Side-chain changes in a nanobody designed against a YkgJ family protein

The target was a YkgJ family cysteine cluster protein from Candidatus Methanosuratincola. Its site combined helices, strands and loops, with hydrophobic side chains interspersed with charged ones.

Target sequence: MAELKFLTHSTKFKCMRCTRCCSLDVMLSSMEIRRLGASADRGWRTTKKSFRGGRLVCSLLDGDACTIYKERPMLCRVFPFIAIPESEFLETGFQVDPEAIRVSAPDNETYVIIYDTECPGIGEGDPPDPKELLDLTIRHLREMSETEPAGK

Starting nanobody: QVQLVESGGGSVQAGGSLRLSCAASGNTFSRLNTGWFRQAPGKEREGVAALTTLGRWRYYADSVKGRFTVSLDNAKNTVYLQMNSLKPEDTALYYCAARKNLLPWMVSREEEYDYWGQGTQVTVSA

Co-folded model of the target and the binder:
Amino acid sequence: MAELKFLTHSTKFKCMRCTRCCSLDVMLSSMEIRRLGASADRGWRTTKKSFRGGRLVCSLLDGDACTIYKERPMLCRVFPFIAIPESEFLETGFQVDPEAIRVSAPDNETYVIIYDTECPGIGEGDPPDPKELLDLTIRHLREMSETEPAGK
Amino acid sequence: QVQLVESGGGSVQAGGSLRLSCAASGNTFSRLNTGWFRQAPGKEREGVAALTTLGRWRYYADSVKGRFTVSLDNAKNTVYLQMNSLKPEDTALYYCAARKNLLPWMVSREEEYDYWGQGTQVTVSA
């Protein structure tokens, strides 16, 4: 049974460039769709996939290397983490790990960061920067919200 | 143990609207990622829309974007699929599905969903 994991001061992460996440649904903002052009799947608003080596993977892979690694979409850069307002957990009665890192945002919200342990980079390297993960999440949410269809 | 019950299906003429509901018991939608799927006769089941990460992310298949809207009412523990500008091609059995994982990266694949409703029929006549 999967359980929510929270980023704590003991959490370590380093991208091992294993490309497993390149098969995932990476949702894109309108700015990212425009930037990626033909490499974006506009229907699902995700990175376009192609069949390679027996699996569907992001079309921006060249062999085992992402051709835009340093300029990856925000959901790729934040993976496997995502920031969520702590207040949303409290309103639902769900428990937040007492040792979870809390990060304050300019909007006066306090965020916690969740992740799944399936990424092989979990447990490797150094503690990730919680503020960077928060900034990426908030910017992505804002850009996704700004690109929702206008009224009629 | 999560149980999902869809409702709101029915028959409508092309151009019409329907609103599907999915009520959950045994867990709250705030702990679940939710997807809507559909299966037309003789076709494989396909993803239609998804709601992830406490309802913060909404995703749509190309065939329904701009016509369908997915939403969550936490107070009623209910997810909705508003279907506008319906076409005969939207005729299908519609399923609500959920999984215990709030992360946004695996929303389009039916095999990633642990709990499924029984489905509600939508029929759109020309």

All structures and effects on binding here were computed predictions, not measurements. Numbering runs sequentially along each chain and follows no antibody scheme.

Initially, the binder's CDR3 set Trp105 among target Leu24, Leu75 and Phe79 to Phe81, and ran alongside target Asp25. CDR2 covered target Ile82, Ile84 and Leu141, while CDR1 met target Thr92 and Phe94. Each step modified the best design so far, the parent.

The first step changed binder Val107 to Leu. The valine lay against target Asp25 and Met27, with its backbone hydrogen-bonded to the aspartate. The predicted effect was positive, and this became the parent. Leucine only grazed target Met27 and Trp44, and backbone bonding to Asp25 was rearranged. Elsewhere, binder Arg56 gained a salt bridge to target Glu91, and binder Tyr59 a hydrogen bond to target His140, so the benefit may have come from the interface resettling.

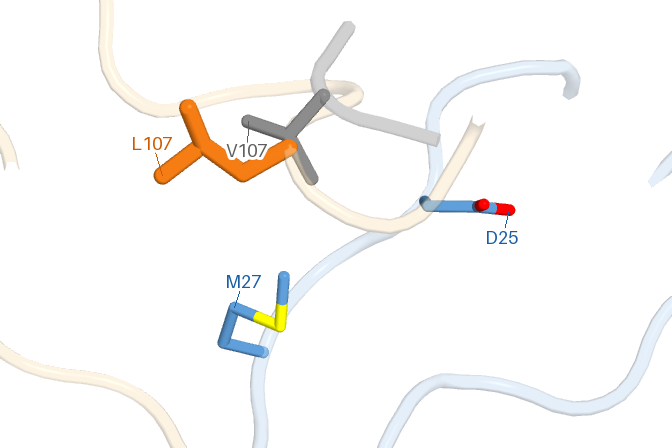
Val107 to Leu near target Asp25 and Met27, with the old side chain gray, the new one orange and target residues blue. Here and below, any dashes link polar atoms that lie close in one sampled model; the text counts only contacts that most of the models share.

Next, Met106 to Phe was paired with Arg109 to Pro. The methionine touched target Leu24 and shared a backbone hydrogen bond with Asp25; the arginine formed a salt bridge with target Asp25 and bonded to the Ser23 backbone. The pair was predicted to diminish binding and was dropped. Phenylalanine kept the backbone bond but shifted to target Met27, while proline made no lasting contact. Proline has neither a charge nor an amide hydrogen, a plausible handicap here, though either substitution could have been responsible.

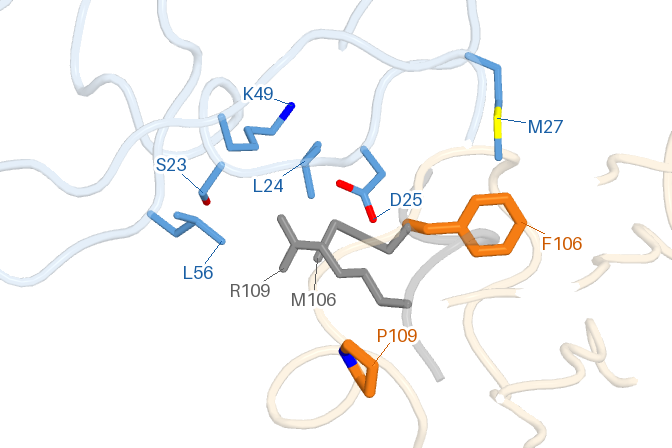
Met106 to Phe and Arg109 to Pro, with target Ser23, Leu24, Asp25 and Met27.

Arg56 to Tyr and Ser108 to Tyr followed. The arginine was paired with target Glu91, and the serine hydrogen-bonded to target Asp25 and touched Trp44. The predicted effect was negative, so the parent stayed. Binder Tyr108 lay against target Met27 and Trp44, but Tyr56 only brushed target Glu88. The lost polar interactions may have outweighed the added packing.

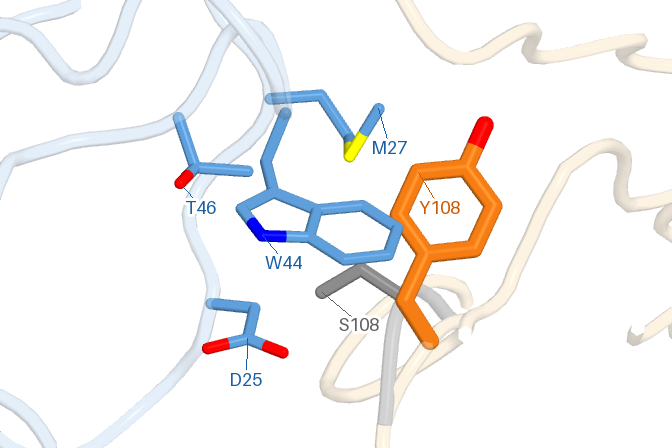
Ser108 to Tyr among target Asp25, Met27, Trp44 and Thr46.

One step combined Gly55 to Asp, Tyr59 to Phe, Leu103 to Tyr and Arg109 to Leu. In the parent, Gly55 skimmed target Ile84, Pro85 and Glu88, Tyr59 bonded to target His140, Leu103 touched target Ile114 and Asp116, and Arg109 held target Ser23 and Asp25. The set was predicted to destabilize the complex greatly and was discarded. Tyr103 added a bond to the target's Tyr115 backbone, but the polar links from binder positions 59 and 109 vanished. Those losses, and an acid placed near target Glu88, could all have contributed.

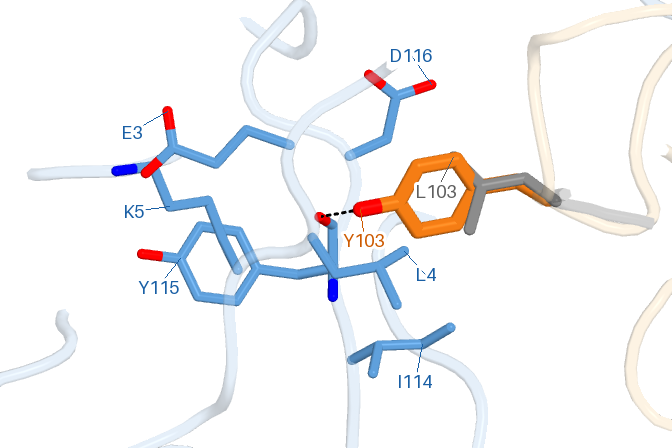
Leu103 to Tyr beside target Ile114, Tyr115 and Asp116.

Binder Trp105 to Phe was tried alone. The tryptophan sat against target Leu24, Phe79, Pro80 and Ile82. This substitution was predicted to diminish binding and was not kept. Phenylalanine reached target Leu24, Leu75 and Phe79 but not Pro80 or Ile82, and binder Tyr59 lost its bond to target His140. The smaller ring probably filled this hydrophobic pocket less completely.

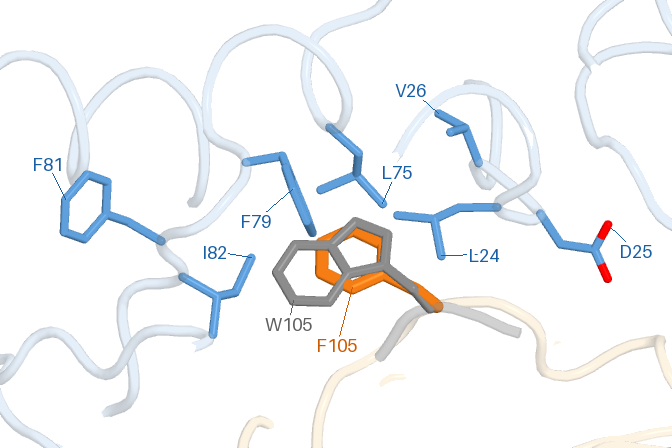
Trp105 to Phe among target Leu24, Leu75, Phe79 and Ile82.

Binder Asn27 to Asp came with Leu102 to Tyr. The asparagine had no stable partner, and the leucine rested on target Phe94. Predicted binding was essentially unchanged, and the parent was retained. Tyrosine additionally reached target Ala2 and Leu4, but contact near the target's N terminus apparently counted for little.

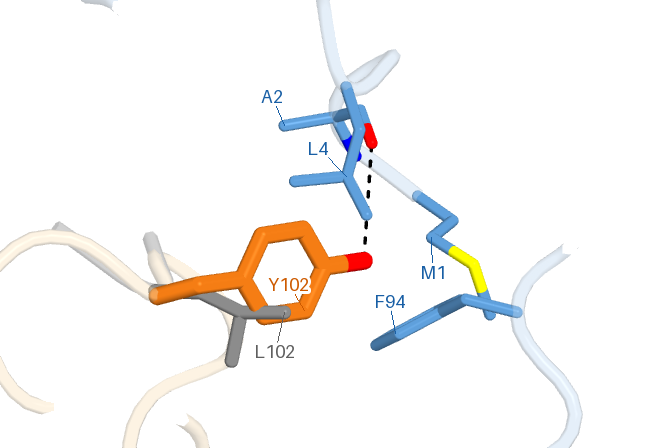
Leu102 to Tyr near target Ala2, Leu4 and Phe94.

Trp105 to Phe and Arg109 to Pro were then combined, replacing both the ring beside target Phe79 and the salt bridge to target Asp25. The predicted effect was strongly negative, and the variant was set aside. The binder could not be placed reliably, so its new contacts were unknown. Weakening both attachments at once may have left CDR3 poorly anchored.

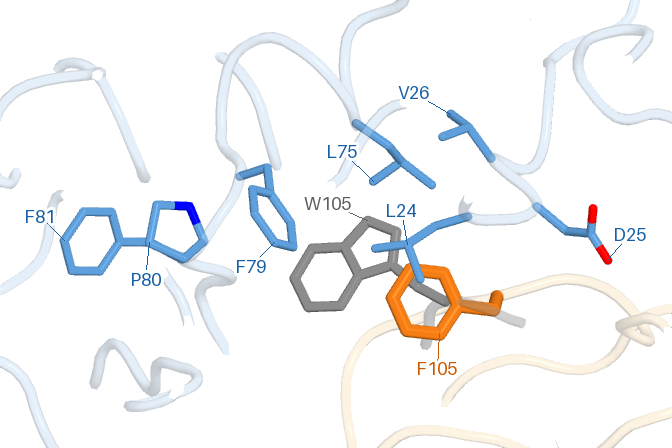
Trp105 to Phe, with target Leu24, Leu75, Phe79 and Pro80.

In CDR1, Ser30 to Arg replaced a residue hydrogen-bonded to the backbone of target Glu91. The predicted effect was neutral, and serine stayed. Arginine preserved that bond and leaned on target Glu91 and Thr92, perhaps gaining too little to repay the ordering of a long side chain.

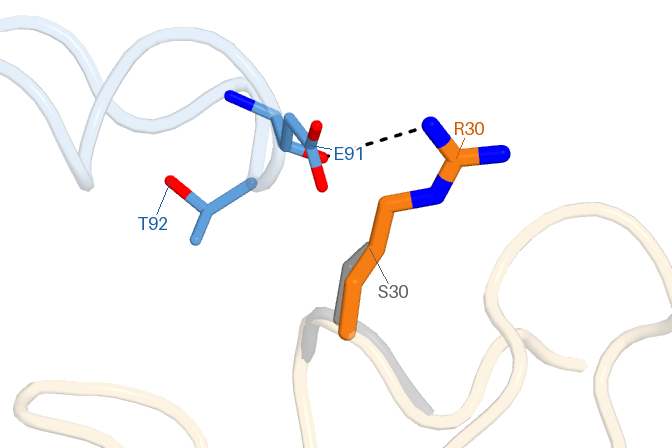
Ser30 to Arg beside target Glu91 and Thr92.

Met106 to Gly was then paired with Ser108 to Tyr. The methionine touched target Leu24, the serine touched target Trp44, and both bonded to Asp25. Together the substitutions were predicted to boost binding, and both were carried forward. Glycine kept the backbone bond, while tyrosine spread over target Met27, Trp44 and Thr46. The backbones of binder residues 108 and 109 also gained bonds to target Asp25. Glycine may have let the loop settle around the tyrosine, which had earlier appeared in an unfavorable pair, but their contributions were not separated.

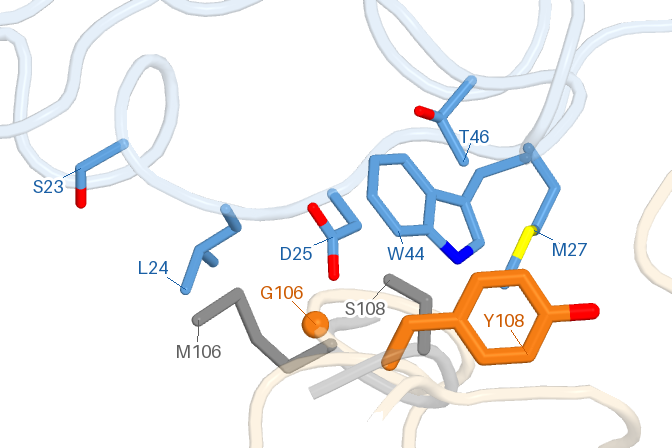
Met106 to Gly and Ser108 to Tyr, with target Asp25, Met27, Trp44 and Thr46.

On this parent came Leu54 to Met and Tyr59 to Ile. The leucine contacted target Ile84 and Phe89; the tyrosine lay on target Met27 and Met144 and bonded to His140. The pair was predicted to destabilize the complex and was rejected. Methionine extended to target Thr92 and Phe94, but isoleucine retained only Met27. Losing the tyrosine's reach and hydroxyl seemed the likelier cause.

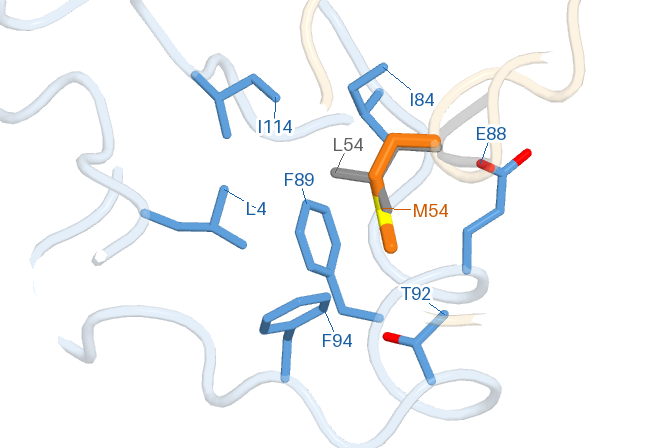
Leu54 to Met among target Ile84, Phe89, Thr92 and Phe94.

Another step made Ser30 to Thr, Arg56 to His, Tyr59 to Trp and Trp105 to Val. Ser30 and Tyr59 bonded to target Glu91 and His140 respectively, Arg56 now only skirted target Glu88, and Trp105 filled its pocket while bonding to the target's Leu75 backbone. The predicted effect was sharply negative, and none was kept. His56 bonded to target Glu88, but Trp59 lacked the bond to target His140, and Val105 reached only target Leu24 and Val26. An underfilled pocket probably accounted for part of the loss.

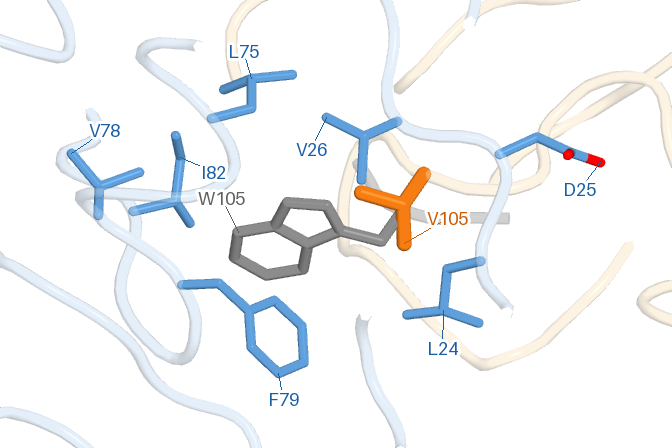
Trp105 to Val, with target Leu24, Val26, Leu75 and Phe79.

Binder Thr53 to Asn altered a residue in marginal contact with target Glu88. Predicted binding hardly moved, so threonine remained. Asparagine was equally peripheral, and a new salt bridge from binder Arg56 to target Glu88 brought no evident benefit.

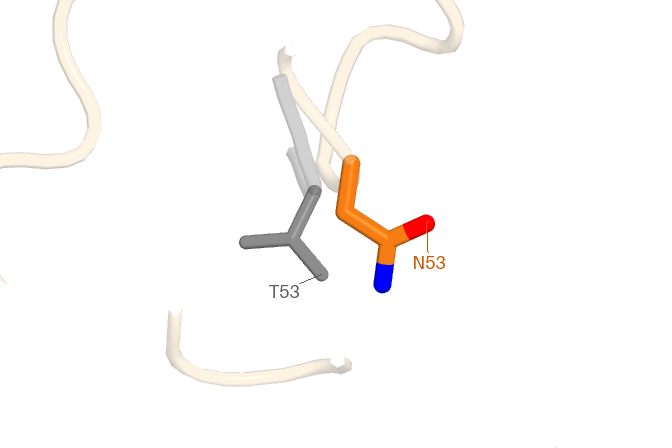
Thr53 to Asn, with no target residue near enough to draw.

Trp105 to Tyr was tested with Tyr108 to Arg. The tryptophan occupied the pocket around target Phe79, and the tyrosine covered target Met27, Trp44 and Thr46. These changes were predicted to diminish binding, leaving the parent in place. Tyr105 kept the bond to the target's Leu75 backbone but lost Pro80 and Phe81. Arg108 formed salt bridges with target Asp25 and Asp41 while giving up Met27 and Thr46. Charge pairing apparently could not replace the lost packing.

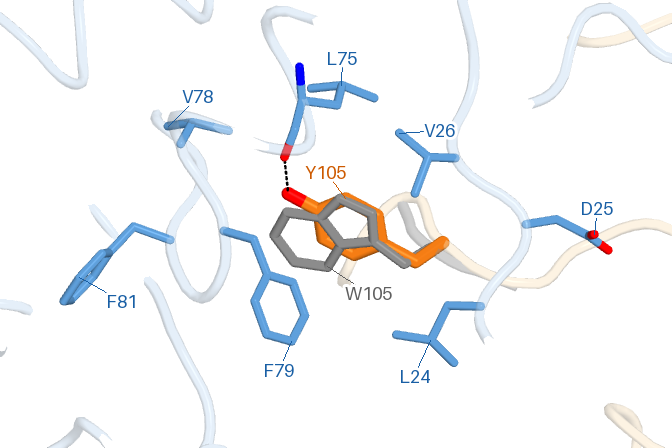
Trp105 to Tyr among target Leu24, Leu75, Phe79 and Phe81.

Back in CDR2, Leu54 to Arg accompanied Gly55 to Asn. The leucine rested on target Ile84 and Phe89, and the glycine lightly met target Ile84 and Glu88. With a negative predicted effect, the pair was dropped. Arginine left the hydrophobic patch for a salt bridge with target Glu91, and asparagine found no consistent partner. Uncovering that patch may have been costly, as may losing glycine's flexibility.

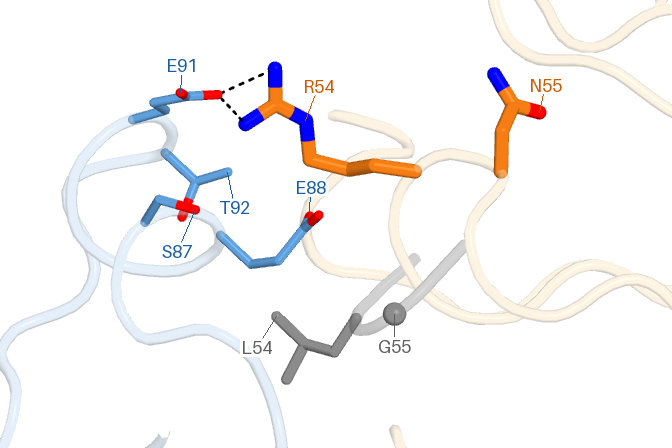
Leu54 to Arg and Gly55 to Asn near target Glu88, Glu91 and Thr92, with the old binder overlaid on the new pose.

Binder Phe29 to Leu changed a residue with no persistent target contact. The predicted effect was negligible, and the parent stood. Leucine likewise stayed out of the interface, which probably explained the indifference.

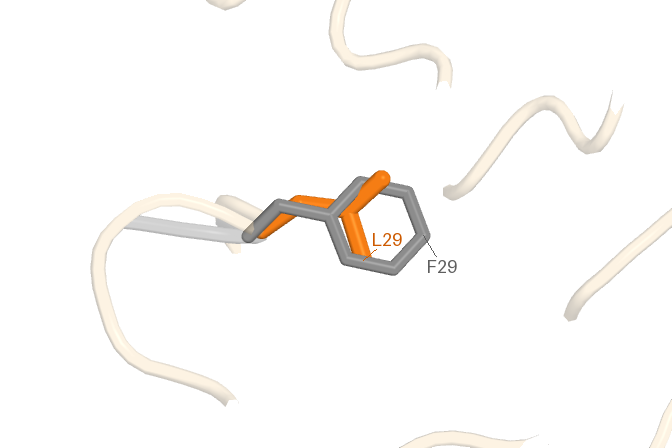
Phe29 to Leu, with no target residue within drawing range.

Gly55 to Asp and Gly106 to Val came next. The former glycine skimmed target Ile84 and Glu88; the latter shared a backbone bond with target Asp25. The pair was predicted to diminish binding severely and was discarded. Valine lost that bond, aspartate only brushed target Ile84, and binder Trp57 and Tyr59 lost contacts too. A beta-branched residue may have distorted CDR3, while the aspartate may have been repelled by target Glu88.

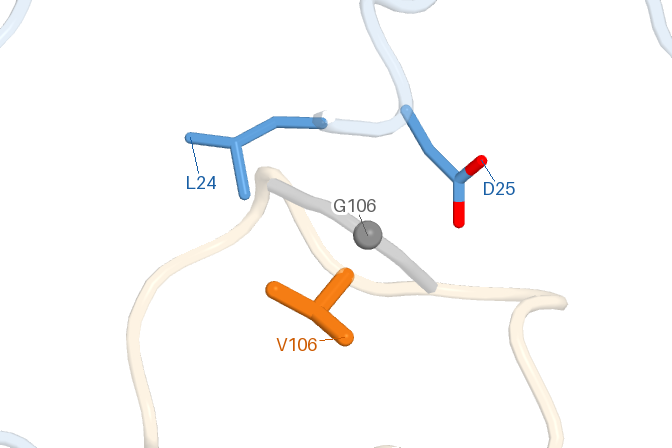
Gly106 to Val beside target Leu24 and Asp25.

Phe29 to Leu, Arg58 to Thr, Lys100 to Ser and Arg109 to Asn were made together. Phe29 and Arg58 had no regular partners, Lys100 grazed target Ala2, and Arg109 engaged target Ser23 and Asp25. The combination was predicted to stabilize the complex and was adopted. Asparagine gave up the salt bridge but bonded to target Asp25 through both its backbone and its side chain; the other new residues made no sustained contact. The charge at 109 thus appeared dispensable, although the contacts did not clearly explain the gain and no single substitution could be credited.

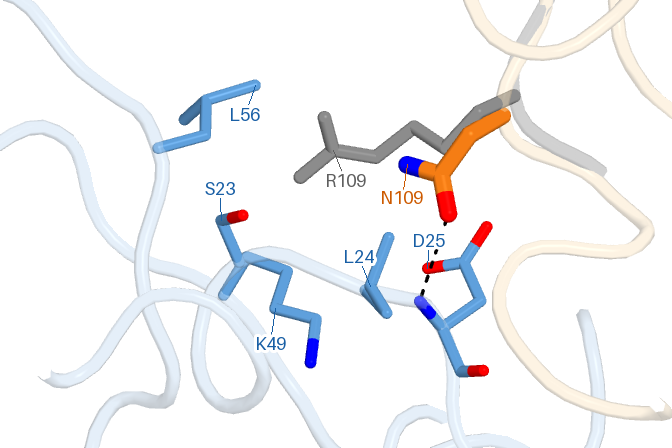
Arg109 to Asn near target Ser23, Leu24 and Asp25.

That design was the best overall, with predicted binding far better than at the start. It carried Phe29 to Leu, Arg58 to Thr, Lys100 to Ser, Met106 to Gly, Val107 to Leu, Ser108 to Tyr and Arg109 to Asn.

Final nanobody: QVQLVESGGGSVQAGGSLRLSCAASGNTLSRLNTGWFRQAPGKEREGVAALTTLGRWTYYADSVKGRFTVSLDNAKNTVYLQMNSLKPEDTALYYCAARSNLLPWGLYNEEEYDYWGQGTQVTVSA

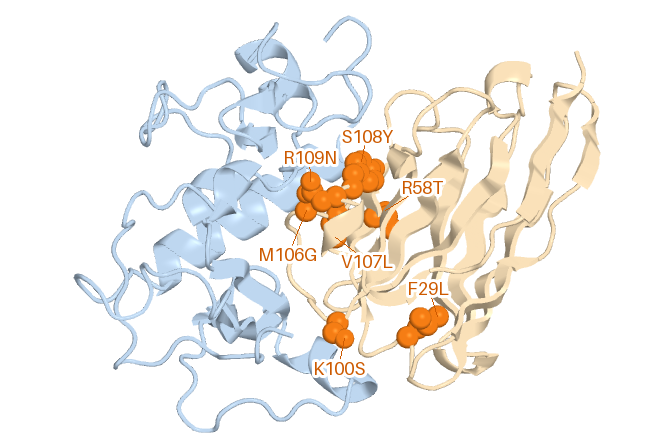
The final complex, with the target pale blue, the binder pale orange and side chains that differ from the start as orange spheres.

For this target, the predictions favored tryptophan at binder position 105, filling the pocket of target Leu24 and Phe79 to Phe81 and bonding to the Leu75 backbone. They favored following it with glycine at 106, leucine at 107, tyrosine at 108 and a hydrogen-bonding residue such as asparagine at 109, a stretch that held target Asp25 and covered Met27 and Trp44. In CDR2, the preferred arrangement kept Leu54 on target Ile84 and Phe89, glycine at 55, Arg56 near target Glu91 and Tyr59 bonded to target His140. Binder Trp57 also lay in the interface, on target Ile82 and Leu141, but was never varied.

The predictions disfavored smaller residues at 105. On the less direct evidence of combined substitutions, they also disfavored aspartate at 55, phenylalanine or valine at 106, proline or leucine at 109, replacing Tyr59, and trading hydrophobic packing for salt bridges. Extra contact from peripheral positions 30 and 102 brought no predicted advantage.